Engineer: The target is a bacterial YkuD domain-containing protein.

Target sequence: MPSIIKKLVFFLSVFCITGWWGPFAFLDMLFGNNVDTPPGTQAWLNQEVSSITSQASNLDVNVLKLGLKAYLKARQEGLDAKQLLTIIDYSKPSTERRLFVVDLKKAKVLYNTWVSHGKNSGEIETRSFSNSPGSLKTSLGVFLTGEPYEGGNGYSLHLTGLEPGFNDKAYSRSIVMHGAWYVGPGQRGRSWGCPAVSTSLAKPIIDTIKDRTLIFAYGRDPNYLRKSTFLTG

Starting minibinder sequence: MSVEERYRELTPEEKEEFDELVKAFKEKNGGDFEEEDLFDVLNDSRDPDQILAMVGPNLSPEEKRRFKRFMERYRRRKRRRR

The two are predicted to dock like this:
Amino acid sequence: MPSIIKKLVFFLSVFCITGWWGPFAFLDMLFGNNVDTPPGTQAWLNQEVSSITSQASNLDVNVLKLGLKAYLKARQEGLDAKQLLTIIDYSKPSTERRLFVVDLKKAKVLYNTWVSHGKNSGEIETRSFSNSPGSLKTSLGVFLTGEPYEGGNGYSLHLTGLEPGFNDKAYSRSIVMHGAWYVGPGQRGRSWGCPAVSTSLAKPIIDTIKDRTLIFAYGRDPNYLRKSTFLTG
Amino acid sequence: MSVEERYRELTPEEKEEFDELVKAFKEKNGGDFEEEDLFDVLNDSRDPDQILAMVGPNLSPEEKRRFKRFMERYRRRKRRRR
């Protein structure tokens, strides 16, 4: 059956030609103005960038644009369930709020907070990255969130790396998002590769981004930036 | 608490095992594993198999068994003090 929305759109088009406004203003309030610009168009990109940067001036616009490009590729592959994108900008020091959870359906920043990196990636600065088991380094790229679980470090989120050679060993390395005491404005990177958030924010963030949403972990790694199919494709 | 203070709190048996484990991790990780890292590992609450997948995937099966036994004894002793 055609949806009531399709019938109303057709009906409104006919009445707008006739120039009569009364009942259509009411119907427009019920069914109009809440239709988002389709993901992937230039108009959508402009709207997301404008809205998100106005809410998070500390999110580098070029990093955001790369994250949106990666999101669109993941969406085309049917990976995204919730129209959410988490961006971690590892080009910023651990002492800055460099994790952003973005609702792309509403063009809203839901969280902007601190995240720790792997201890061997650097102290305050995240300078070195690895996919290798035992490296104790952060991996870059696009991850897909899985199911949450209760682990030794509390409520945690399984992550699957989607980029061969860059982060695809994340699951076997037990790279998860979890809460940690060593996250905040005075803290260096202390994880073993996990993106760790504060203990108070772990549950609300994990509950928001669980079950097939995208995380984009950005860093200044020329090899990654040139070779990522999510960024170049 | 400093790495030296934490080391002094180990029993003599624990010191010997600790030193051997640091050496094993360092050899298998290419030198980028230090005493502070093993203390961080010992105080982590995650499952030992998960920890080993993260920090010591290249340890031999015997080295992994020694690590798990040491970790369990260490965690048990620390719980009794708290």

Analyst: Every structure and binding outcome discussed here is a computational prediction, not a measurement.

Engineer: The first round puts D32Y/V41L/I51A into the binder, in a loop, helix 3 and helix 4 respectively. What happens?

Analyst: Predicted binding is much weaker, so the starting design remains our baseline. Originally, binder D32 makes a backbone hydrogen bond to target N120, while binder V41 and I51 rest against target W192. The variant cannot be placed reliably on the target. Enlarging one side chain and shrinking another may spoil the fit around that tryptophan, but no single mutation can be blamed.

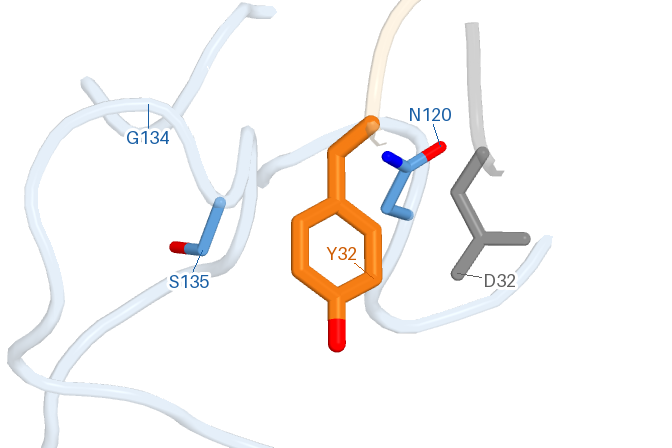
D32Y near target N120, G134 and S135, with the old side chain in gray, the new one in orange and target residues in blue. These views use one predicted model apiece and draw its polar contacts as dashes; the discussion ignores those that don't recur across predictions.

Engineer: What about E34T/E35D, where the binder's loop enters helix 3?

Analyst: Predicted binding is improved, and this becomes the baseline. Neither position touches the target consistently before or after, so the contacts do not explain the gain. Threonine and aspartate often suit the start of a helix, which might help indirectly.

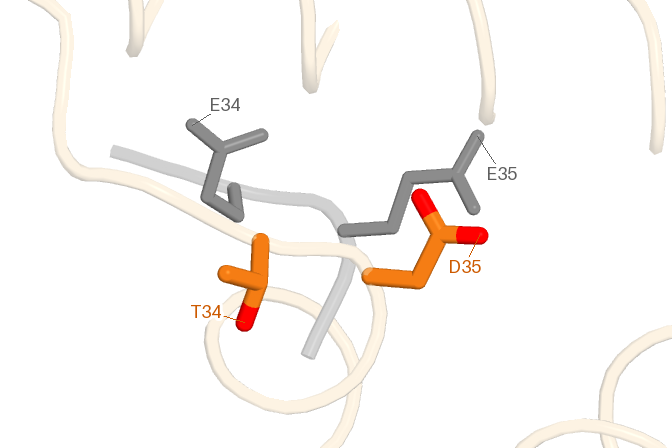
E34T/E35D on the binder, with no target residue near enough to draw.

Engineer: Next is D37A/D40L in helix 3, together with Q50F in helix 4.

Analyst: That sharply reduces predicted binding, and the baseline stays. Binder D37 and D40 had formed salt bridges with target K119 and R190 respectively, and binder Q50 lay against target S174. No dependable binding arrangement emerges for the variant. Removing two acids that face basic residues is a plausible cause, though Q50F may contribute.

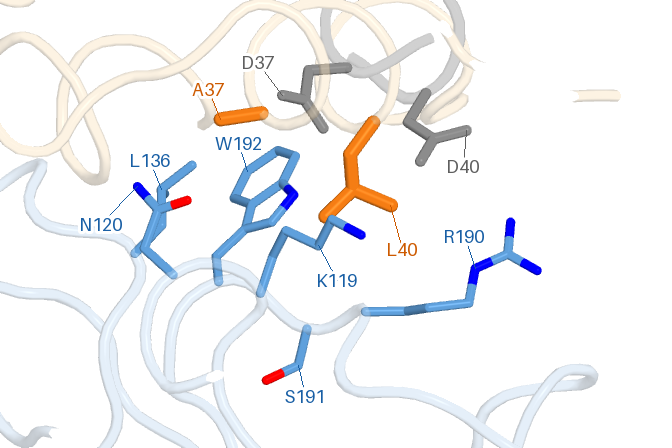
D37A/D40L with nearby target residues, including K119, R190 and W192.

Engineer: How does S45G fare, in the loop after helix 3?

Analyst: It gives stronger predicted binding and is carried forward. The serine sat against target G152, whereas the glycine only grazes target G152 and N153. Glycine has no side chain and allows unusual backbone angles, so it may let the binder's loop settle more comfortably beside the target's.

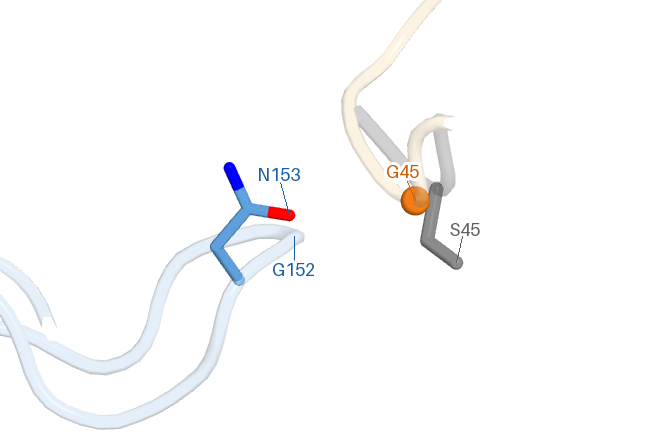
S45G beside target G152 and N153.

Engineer: And D32N, in the loop before helix 3?

Analyst: Predicted binding is improved, so N32 joins the baseline. In the preceding design, the aspartate makes a backbone hydrogen bond to target K119. The asparagine instead hydrogen-bonds to target N120. A neutral amide can both donate and accept hydrogen bonds, which may suit this polar spot.

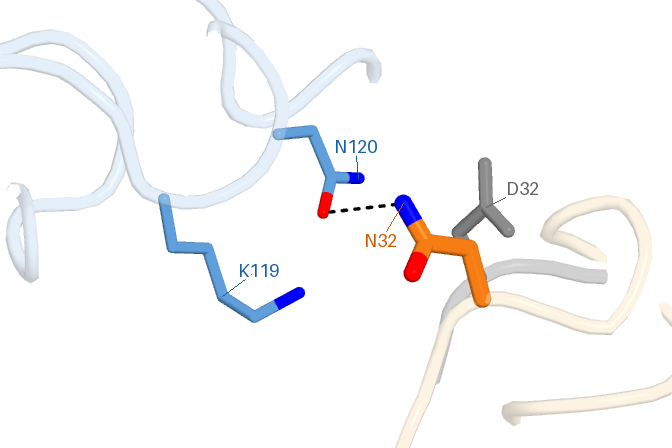
D32N beside target K119 and N120.

Engineer: Suppose that is reversed alongside a helix 4 mutation, as N32D/A53I?

Analyst: Predicted binding is essentially unchanged, and the baseline keeps N32 and A53. Binder position 32 trades its hydrogen bond to target N120 for a salt bridge with target K119. The isoleucine reaches target R173, where alanine had no lasting contact. The two effects could cancel, but this round does not separate them.

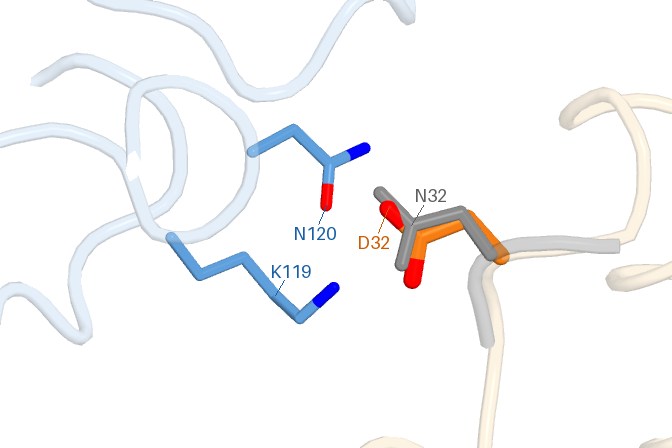
N32D with target K119 and N120.

Engineer: What does A53I/P57A/L59W do? The latter two lie in the loop after helix 4.

Analyst: With these, predicted binding is stronger, and all three enter the baseline. Binder I53 brushes target S172, R173 and S174. Binder A57 rests on target P133, whereas the proline lay against target G134. Binder position 59 has no consistent contact as either leucine or tryptophan. Elsewhere, binder N29 gains a backbone hydrogen bond to target N120, a hydrogen bond to the backbone of target G134 and packing against target L136. That suggests a shift in how the binder sits, which cannot be credited to any one mutation.

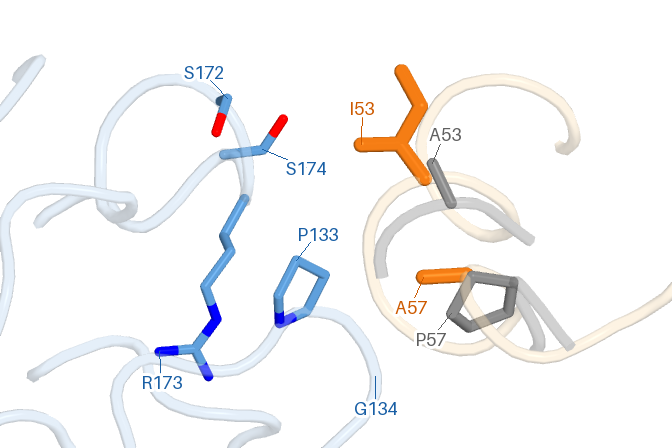
A53I/P57A with target P133, G134, S172, R173 and S174.

Engineer: What comes of M54E in helix 4?

Analyst: Predicted binding is greatly reduced, so methionine stays. It had packed against target S174 and W192. The glutamate instead lies against target P133, G134 and L136, hydrogen-bonds to the target backbone from G134 to L136, and forms a salt bridge with target R173. Binder I53 also gains packing against that arginine, while binder V55 loses its contact with target L136. The new polar contacts probably cannot repay the lost hydrophobic packing and the cost of stripping water from a charge.

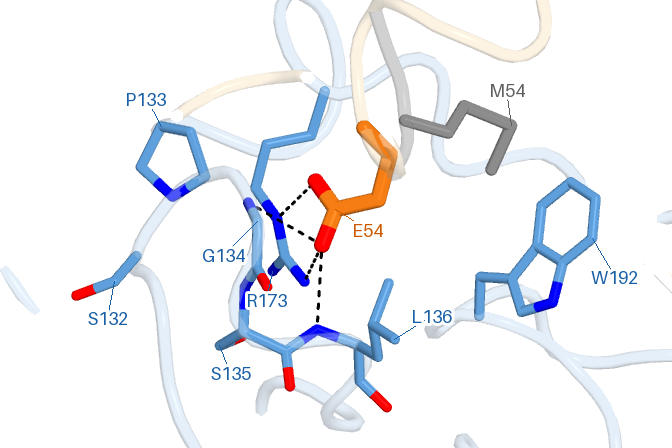
M54E among target residues including G134, S135, L136, R173 and W192.

Engineer: And its neighbor in the helix, with V55A?

Analyst: Predicted binding is weaker, and the mutation is dropped. The valine nestles against target L136 and W192, but alanine only skims target G134 and L136. It seems too small to cover this hydrophobic patch.

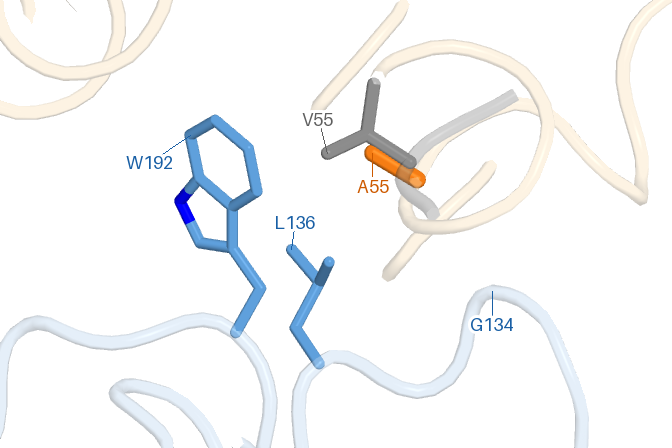
V55A with target G134, L136 and W192.

Engineer: How about a longer side chain there, V55M?

Analyst: This also reduces predicted binding relative to the baseline, which keeps valine. Methionine still contacts target L136 and W192, and binder N32 gains a hydrogen bond to target N120. However, binder N29 loses its contacts with target N120, G134 and L136. The longer chain may preserve local packing while unsettling the adjoining interface.

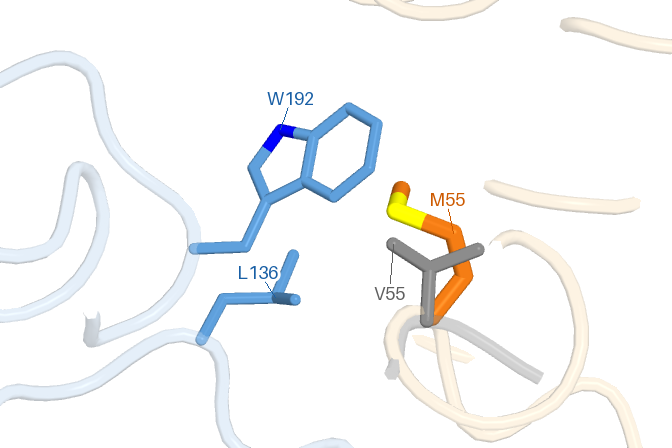
V55M beside target L136 and W192.

Engineer: And a charged one, V55E?

Analyst: Predicted binding is far weaker, so valine again stays. The baseline's packing against target L136 and W192 gives way to a complex with no reliable arrangement. A carboxylate is probably poorly tolerated between those nonpolar side chains. Together, the three substitutions suggest that both hydrophobicity and size matter here.

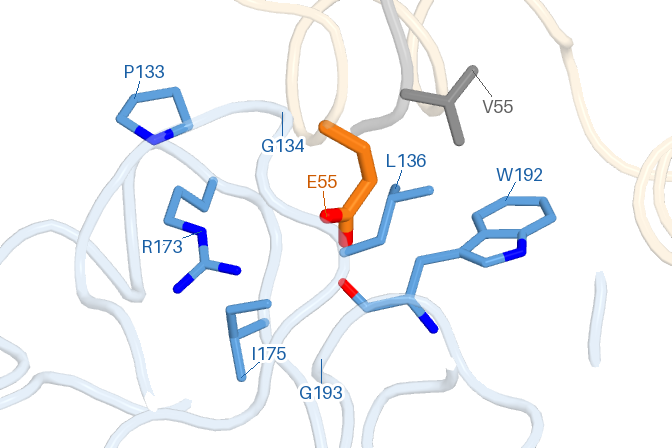
V55E laid onto the earlier design's pose, near target residues including L136, I175 and W192.

Engineer: What is the effect of G31F, in the loop before helix 3?

Analyst: It reduces predicted binding and is not kept. The glycine lightly touches target N120, while the phenylalanine finds no stable partner. Binder G30 loses its backbone hydrogen bond to target N120, although binder I53 gains packing against target R173. The loop may depend on a shape that glycine adopts more easily.

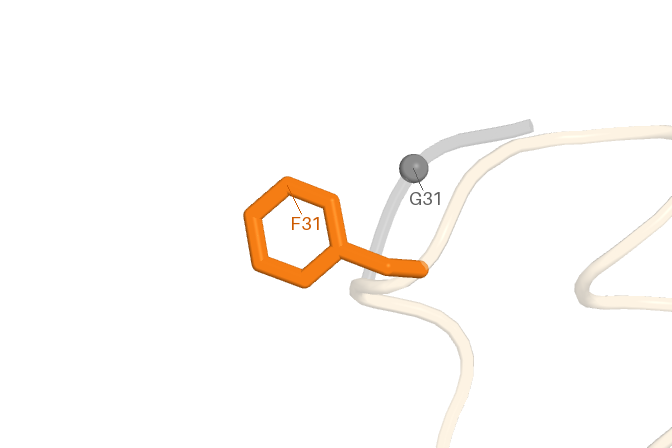
G31F with the old binder laid onto the new pose and no target residue near enough to draw.

Engineer: In the loop after helix 3, how does D44I/G45E turn out?

Analyst: Predicted binding is much reduced, leaving the baseline as it is. There, binder D44 hydrogen-bonds to target N153 and lies against target W192, and binder G45 makes a backbone hydrogen bond to target N153. The variant's placement is too uncertain to assign contacts. Isoleucine cannot make a side-chain hydrogen bond, and glutamate adds bulk and charge, so either or both could be responsible.

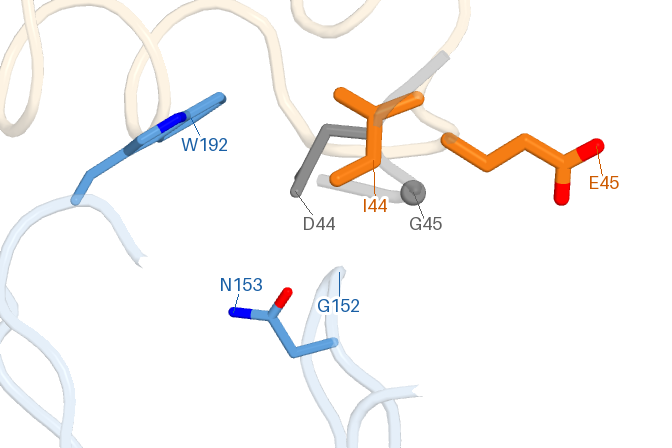
D44I/G45E with target G152, N153 and W192.

Engineer: What about E36R/A57K, in helix 3 and the loop after helix 4?

Analyst: The pair makes predicted binding much weaker and is set aside. Binder E36 had formed salt bridges with target R188 and R190, whereas the new arginine puts a positive charge near R190. Binder A57 had rested on target P133, but the lysine hardly reaches target G134. Binder N29 also loses its contacts, though binder N32 gains a backbone hydrogen bond to target K119. Charge repulsion is a likely factor, but E36R is not tested alone.

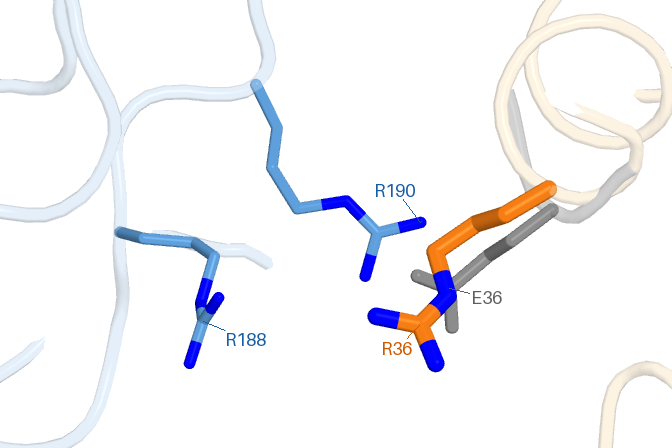
E36R beside target R188 and R190.

Engineer: How does N32Y/D44N/M54F do, changing the loops on both sides of helix 3 as well as helix 4?

Analyst: Predicted binding is far weaker, and none is adopted. Binder N32 only grazes target K119, and the tyrosine merely brushes target K119 and N120. Binder N44 still touches target W192 but lacks the aspartate's hydrogen bond to target N153. Binder F54 keeps methionine's contacts with target S174 and W192 and adds target C194. Binder I53 gains packing against target R173, while binder N29 again loses its contacts. The lost hydrogen bonds may outweigh the added packing, though each mutation's share is unknown.

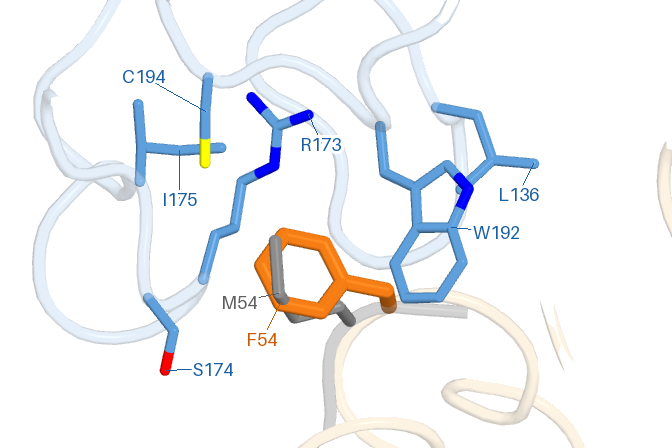
M54F among target residues including S174, W192 and C194.

Engineer: Which design comes out best overall?

Analyst: The one carrying D32N/E34T/E35D/S45G/A53I/P57A/L59W, whose predicted binding is much stronger than the starting design's and whose interface is modelled with confidence.

Final sequence: MSVEERYRELTPEEKEEFDELVKAFKEKNGGNFTDEDLFDVLNDGRDPDQILIMVGANWSPEEKRRFKRFMERYRRRKRRRR

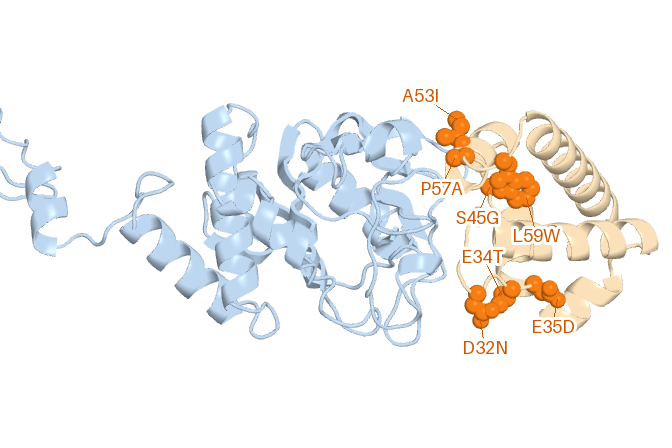
The final complex, with the target in pale blue, the binder in pale orange and side chains that differ from the start as orange spheres.

Engineer: So what does this target want from a binder?

Analyst: The predictions favor a hydrophobic cluster around target W192, supplied by binder V41, I51, M54 and V55. The clearest evidence is at binder position 54, where methionine is preferred to glutamate, and 55, where valine also covers target L136 and outperforms the smaller, longer and charged replacements tried. Beside this cluster, they favor acids at binder positions 36, 37 and 40, facing target K119, R188 and R190, although that evidence comes from combined mutations.

Around the edges, the favored loop residues are small or polar: binder G31 and N32 near target N120 and K119, and binder D44 and G45 against target N153. Binder N29 and G30 add hydrogen bonds that several variants with weaker predicted binding lose. The predictions argue against putting charge into the hydrophobic cluster, removing or reversing the acids, or replacing those loop glycines with bulky residues, even when a mutation brings new contacts.